A histidine on a short helix marked this site, with a proline, valines and an alanine around it and an aspartate one turn along. The target was the C-terminal domain of a bacterial NifU-type protein, from a family involved in iron-sulfur cluster assembly, and the binder was a nanobody. The structures and binding effects were all computed, and experiments would have to confirm them.

Here is the target: MKKLKGPVARGEELKKKVLAGLDKVRPHLVADGGDVELVEIDEERMVVKVRLTGACGGCPSASMTLKSGVEAQVRKAAPEIEGVEPV

And here is the starting nanobody: QVQLVESGGGLVQAGGSLRLSCAASGRMNPNVKYGWFRQAPGKERDIVAAINEGSTHAYYADSVKGRFTISRDNAKNTVYLQMNSLKPEDTAVYYCNAWGWEPGYGVQHGSWGQGTQVTVSS

In silico complex, binder last:
């Protein structure tokens, strides 16, 4: 929980930060034949819901690694976010 | 440590073509992606194109899709960027870099080289 910095972003301000984080990671996913789409931000839980598409190179464990890396990148841009979940 | 040296830049008229090269001082890491980035004066360095480890997939920024092609030749330790139908908006210093993914940390880069200047005149 990172609540020691000024007001916590919500609404459109939070969405802009989350999208900025996703934009940083999308080129890497596309270079592997995949993509990521923002579906929803659950502001009650501070969780971002995304859709991961395309191939992960056929390795199921790579999907969990991609989720962890996507989450890290989003949280750099939006520290208010607690996690990222696939839908 | 592998050093990357960009070359192939220059002055070209709009509509022209250039081919950039990114030569490694030693064996390129076959298990990482490589990317081309560019930085115009007063702007951030932005990714232009990237190619995966096996050269089976590539990313292109929307502004260059259909005009630029990235490729890599591991035997020659070189990454290329073929730039066609060049526009004045493509004017920038172009850089190449290793470009990786670290669980828990996200996207990571290697060290930046000097880059190669591309200038597209109208």
């Amino acid at each position: 929980m990172k609540k020691l910095k000024g007001p916590v972003a919500r609404g459109e301000e939070l969405k802009k930060k989350v999208l900025a984080g996703l934009d940083k990671v999308r080129p890497h996913l596309v270079a592997d034949g995949g993509d990521v789409e923002l579906v929803e931000i659950d502001e009650e839980r501070m969780v971002v819901k995304v859709r991961l598409t395309g191939a992960c190179g056929g390795c199921p464990s790579a999907s969990m690694t991609l989720k962890s890396g996507v989450e890290a990148q989003v949280r750099k841009a939006a520290p208010e976010i607690e996690g990222v979940e696939p839908v | 440590q592998v050093q990357l040296v960009e070359s192939g830049g220059g002055l070209v008229q709009a509509g022209g073509s250039l081919r950039l090269s990114c030569a490694a001082s030693g064996r390129m890491n076959p298990n990482v992606k490589y990317g081309w980035f560019r930085q115009a004066p007063g702007k951030e360095r932005d990714i232009v194109a990237a190619i995966n480890e096996g050269s089976t997939h590539a990313y292109y920024a929307d502004s260059v899709k259909g005009r630029f092609t990235i490729s890599r030749d591991n035997a020659k330790n070189t990454v290329y960027l073929q730039m066609n139908s060049l526009k004045p908006e493509d004017t920038a210093v172009y850089y190449c870099n290793a470009w990786g993914w670290e669980p828990g940390y996200g996207v990571q880069h290697g060290s930046w080289g000097q880059g190669t200047q591309v200038t597209v005149s109208s």

Numbering runs sequentially along each chain, with no antibody scheme. That histidine was the target's His28. The binder's CDR1 and CDR2 covered the stretch around it, from Pro27 to Gly33, while CDR3 reached across to a second helix, from Thr65 to Lys76.

We began with W101L, in CDR3, and compared with the start, the variant was predicted to bind far tighter. The tryptophan had packed against the target's Val25, His28, Leu66, Gly69 and Val70. Leucine gave up Leu66 and Val70 but gained a backbone hydrogen bond to His28, and the binder's Val107 settled against the target's Gln73. A smaller hydrophobe perhaps fitted more comfortably between the helices. This became the running best.

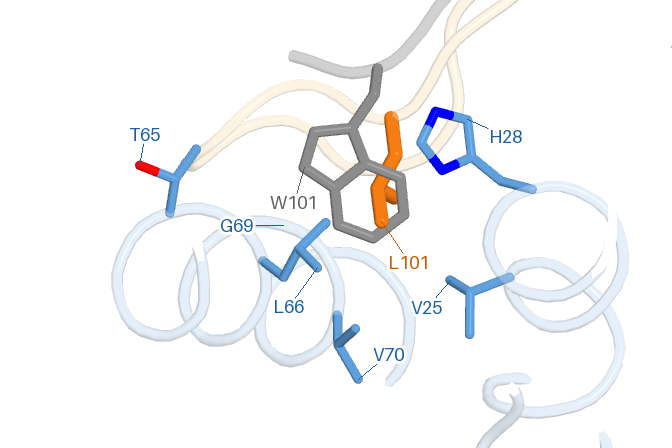
W101L beside target Val25, His28 and Gly69, with the old side chain gray, the new one orange and target residues blue. Dashes in these pictures mark polar contacts in a single prediction; the text follows the consensus of the predictions, so the two can differ.

Modeling suggested that, with W99F and G104R in CDR3, the binder gained affinity. Phe99 kept the target's His28 but let go of Pro27, and Arg104 made the same backbone hydrogen bond to the target's Ser68 as glycine had. Leu101 lost its new hydrogen bond. These contacts didn't explain the gain, and both swaps were carried forward.

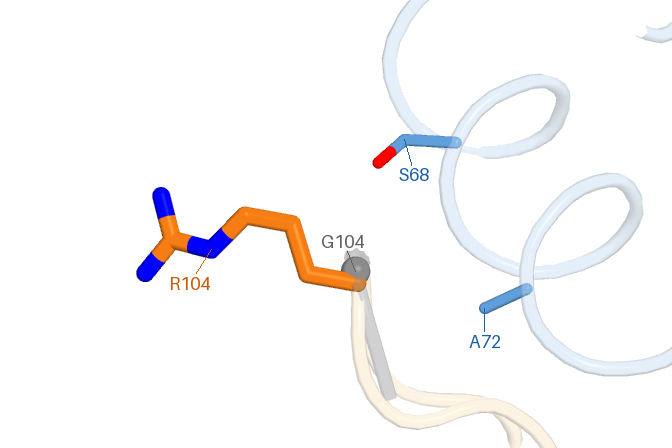
G104R with target Ser68 and Ala72.

Next came G106F, also in CDR3, and the computed verdict was a badly impaired binder. Glycine had lain lightly along the target's Gly69, Ala72, Gln73 and Lys76. Phenylalanine only brushed Gln73, and the neighboring backbone bonds to Ser68 and Lys76 disappeared. The ring probably pushed the loop off the helix.

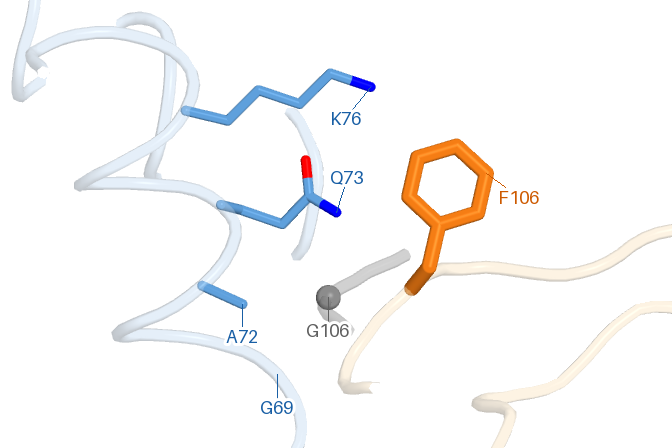
G106F with target Gly69, Ala72, Gln73 and Lys76.

Grafting Y105E and G106S onto the running best loosened its predicted grip. Glu105 lost the tyrosine's backbone bond to the target's Lys76, despite carrying the complementary charge. Ser106 packed against the target's Gln73, while Val107 stopped doing so. Either swap could have unsettled the loop.

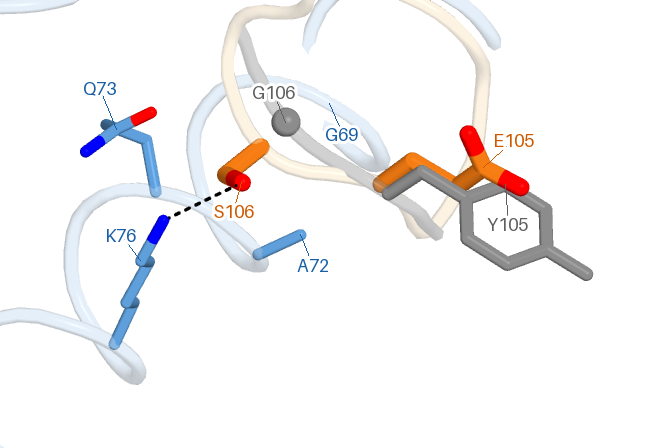
Y105E and G106S with target Gly69, Ala72, Gln73 and Lys76.

Another variant combined Y59L, in CDR2, with R104S, and was modeled as much the weaker binder. Leu59 kept the tyrosine's packing on the target's Pro27 and Val30 and added Ala31, while Ser104 still bonded to Ser68. But the binder's Asn52 lost its hydrogen bond to Ala31's backbone, and His57 its packing there, suggesting that CDR2 had shifted.

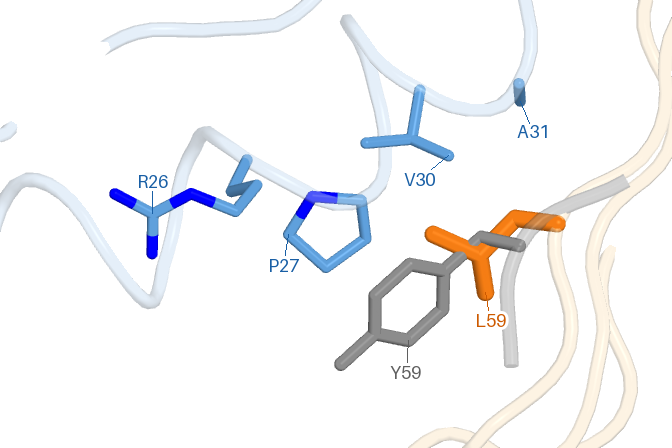
Y59L with target Pro27, Val30 and Ala31.

The variant with Y59M and the CDR3 swap E102S showed essentially unchanged predicted binding. Methionine covered the target's Pro27, Val30 and Ala31, plausibly standing in for the ring, and position 102 only grazed the second helix with either side chain. A few contacts slipped elsewhere, and the running best stayed.

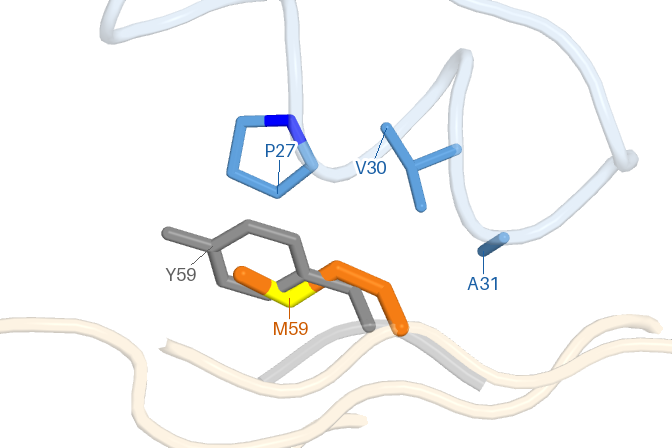
Y59M with target Pro27, Val30 and Ala31.

So what of P103E with G106D, both in CDR3? The pair was predicted to bind far more weakly. Asp106 did form a salt bridge with the target's Lys76, but Glu103 lost the proline's packing on Thr65, the backbone bonds to Ser68 and Lys76 went, and Val107 left the target's Val25. One ion pair apparently couldn't pay for a displaced loop.

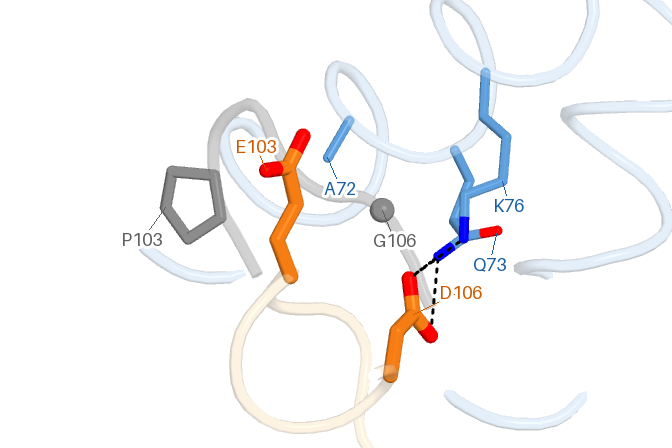
P103E and G106D with target Ala72, Gln73 and Lys76, the old binder laid onto the new pose.

With F99L, the modeling had the binder roughly retaining its affinity. Leucine held the target's His28 and added Pro27, while Arg104 lost its bond to Ser68. An aromatic ring seemed unnecessary here, but with nothing gained, phenylalanine stayed.

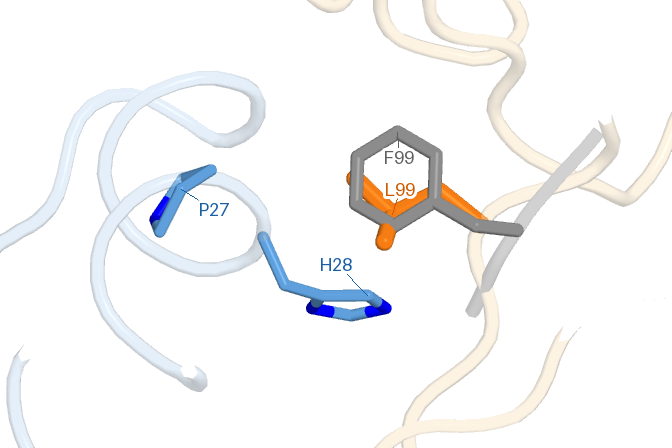
F99L with target Pro27 and His28.

For V107G, in CDR3, the predicted verdict was severe impairment. Valine had packed on the target's Val25 and Gln73, its backbone bonding to the latter. Glycine did neither and merely skimmed His28. The valine had likely been a hydrophobic anchor spanning both helices.

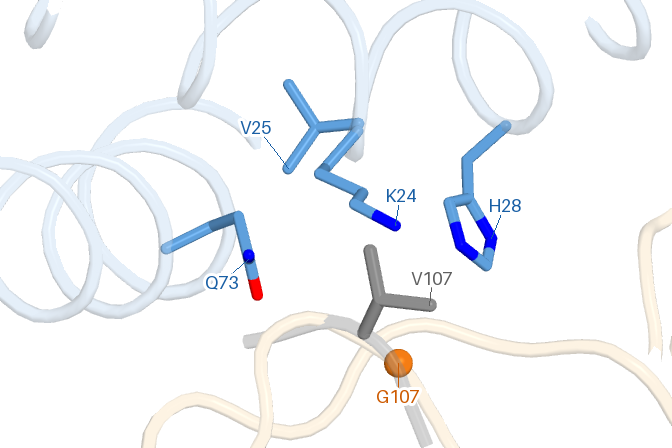
V107G with target Lys24, Val25, His28 and Gln73.

Adding L101Q and G106Q to the running best greatly loosened its computed grip. Neither glutamine found a stable contact, so the leucine's packing on the target's Val25, His28 and Gly69 was gone, as were the loop's bonds to Ser68 and Lys76. A polar group in a greasy groove, or bulk replacing the glycine, could each have done it.

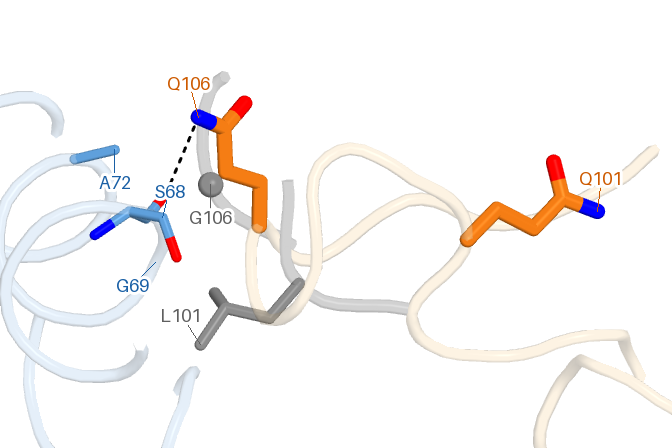
L101Q and G106Q with target Ser68, Gly69 and Ala72, the old binder laid onto the new pose.

The A50Y variant, changed in CDR2, was expected to be far weaker than the running best. Alanine had hardly reached the target's Ala31, whereas tyrosine packed on Pro27, and Val107 picked up the target's Lys24. Added contacts didn't account for the loss, though crowding might.

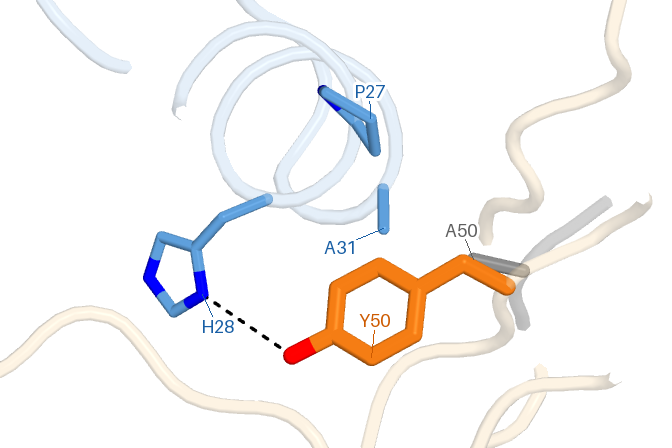
A50Y with target Pro27, His28 and Ala31.

The variant carrying P103I and V107R showed much poorer predicted binding. Ile103 left the target's Thr65 and bonded through its backbone to Gln73, while Arg107 found no lasting partner. CDR2 also lost contacts with Ala31. The loop seemed to have rearranged, and losing the valine could have been enough.

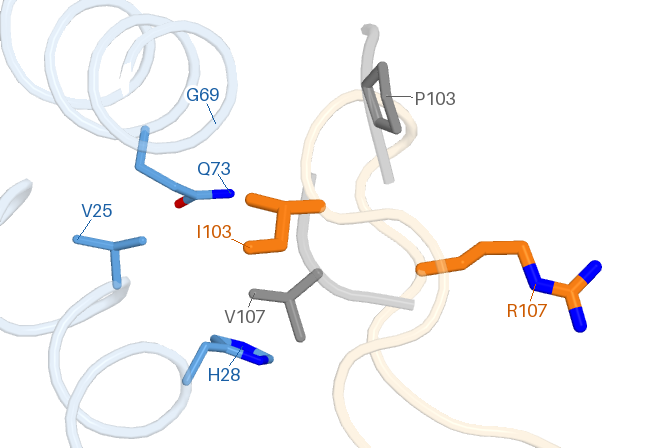
P103I and V107R with target Val25, His28, Gly69 and Gln73, the old binder laid onto the new pose.

Then K33H, in CDR1, with F99Q: against the running best, far weaker binding was predicted. Lys33 had packed on the target's His28, Ala31 and Asp32 and formed a salt bridge with that aspartate, while Phe99 had leaned on His28. The variant couldn't be placed reliably, so blaming the lost charge or the lost hydrophobe would be guesswork.

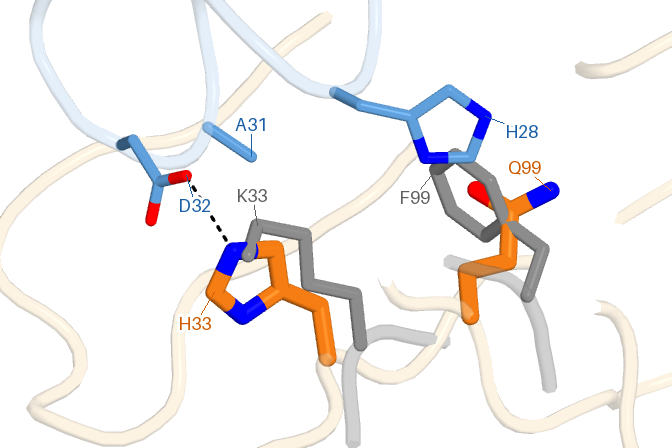
K33H and F99Q with target His28, Ala31 and Asp32.

On introducing H57R, in CDR2, and Y105K, the binder gained modeled affinity. Arg57 kept the target's Ala31 and Gly33 but no longer packed on Asp32, and Lys105 preserved the backbone bond to Lys76. Extra positive charge near Asp32 may have helped, although no new salt bridge appeared and neither swap was tried alone. Both joined the running best.

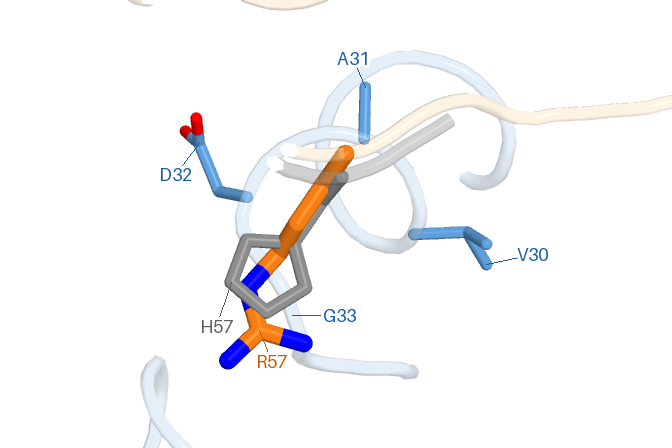
H57R with target Val30, Ala31, Asp32 and Gly33.

The computed verdict on G100Y with R104T, both in CDR3, was an impaired binder. Tyr100 only grazed the target's His28, as glycine had. Arg104 had by now been making two hydrogen bonds from its backbone to Ser68, and threonine lost the one to the serine's backbone. Leu101 also slipped off the target's Val25, suggesting a less snug loop.

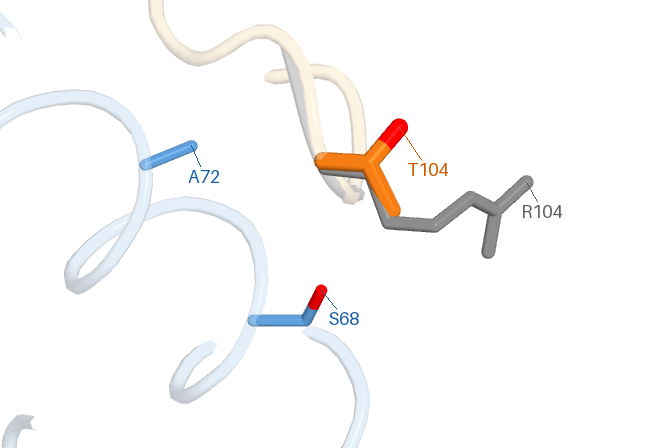
R104T with target Ser68 and Ala72.

Putting Y59D onto the running best sharply loosened its predicted grip. The tyrosine had covered the target's Pro27 and Val30, and with aspartate no trustworthy binding arrangement emerged. A short, charged side chain presumably suited that nonpolar patch poorly.

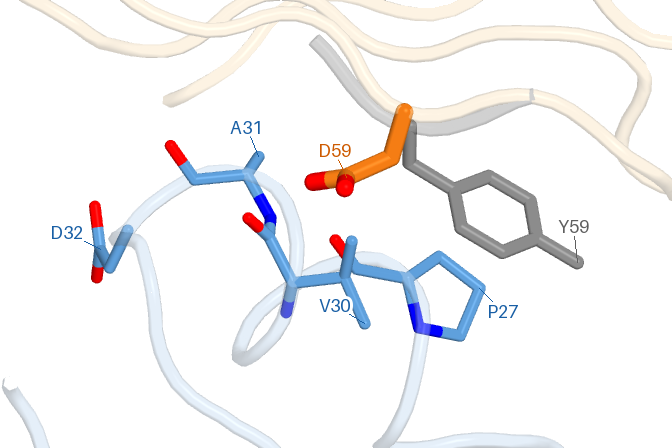
Y59D with target Pro27, Val30, Ala31 and Asp32, the variant laid onto the earlier design's pose.

A variant built with K33S and L101F was predicted to be the weaker binder by a wide margin. Ser33 hydrogen-bonded to the target's His28 but gave up the salt bridge with Asp32. Phe101 kept the leucine's contacts and reached the target's Leu29, Leu66 and Val70, and CDR2 gained hydrogen bonds. The missing charge, or renewed bulk at 101, may have outweighed all that.

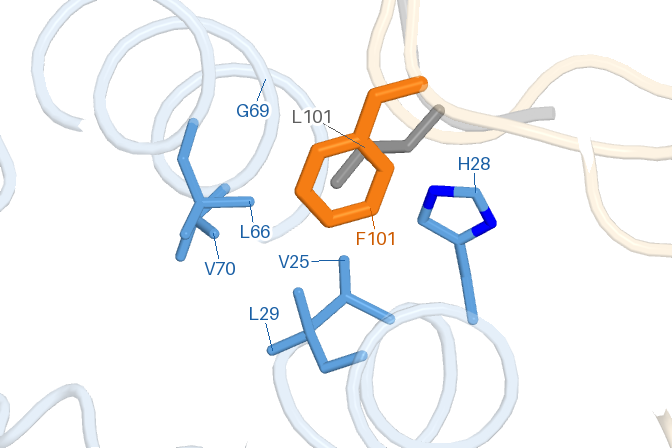
L101F with target Val25, His28, Leu29, Leu66, Gly69 and Val70.

The Y59S variant showed far poorer computed binding. Serine still touched the target's Pro27 and Val30, so the partners alone didn't explain it. It probably buried much less of them than tyrosine or methionine had.

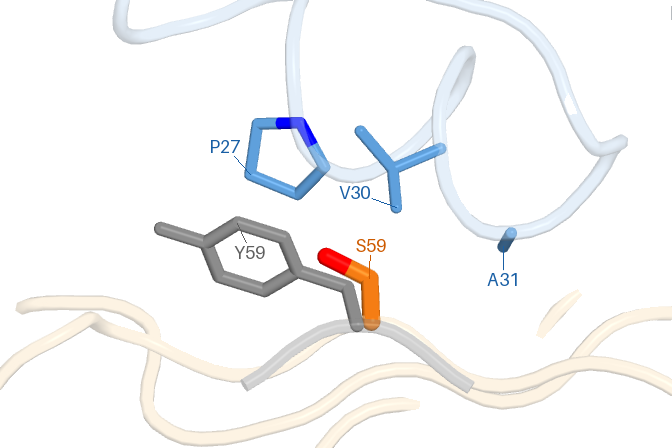
Y59S with target Pro27, Val30 and Ala31.

That left the best design carrying W101L, W99F, G104R, H57R and Y105K. It had a confidently modeled interface and was predicted to bind far better than the start.

Here is its sequence: QVQLVESGGGLVQAGGSLRLSCAASGRMNPNVKYGWFRQAPGKERDIVAAINEGSTRAYYADSVKGRFTISRDNAKNTVYLQMNSLKPEDTAVYYCNAFGLEPRKGVQHGSWGQGTQVTVSS

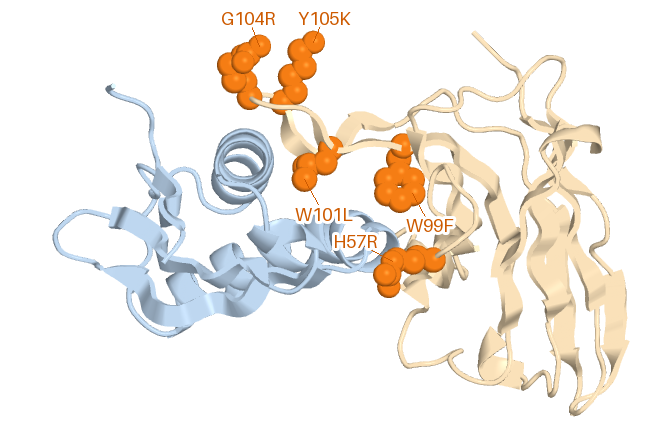
The whole final complex, target pale blue and binder pale orange, with side chains that differ from the start as orange spheres.

So what did this target want? The predictions favored moderate hydrophobes around its Val25 and His28: leucine at binder position 101, valine at 107, and phenylalanine or leucine at 99. Over its Pro27 and Val30, they favored tyrosine at 59, with methionine tolerated in one pairing. Near its Ala31 and Asp32, they favored keeping Lys33's salt bridge and Asn52's hydrogen bond and having arginine at 57, though none of these was tested alone.

Along the target's second helix, they favored a close-lying CDR3, with Pro103 on Thr65, glycine at 106, and backbone hydrogen bonds from Arg104, Lys105 and Val107. They argued against bulk at 50 or 106, small polar residues at 59, and a return to tryptophan at 101. And they gave no reason to chase extra contacts at the cost of the loop's fit.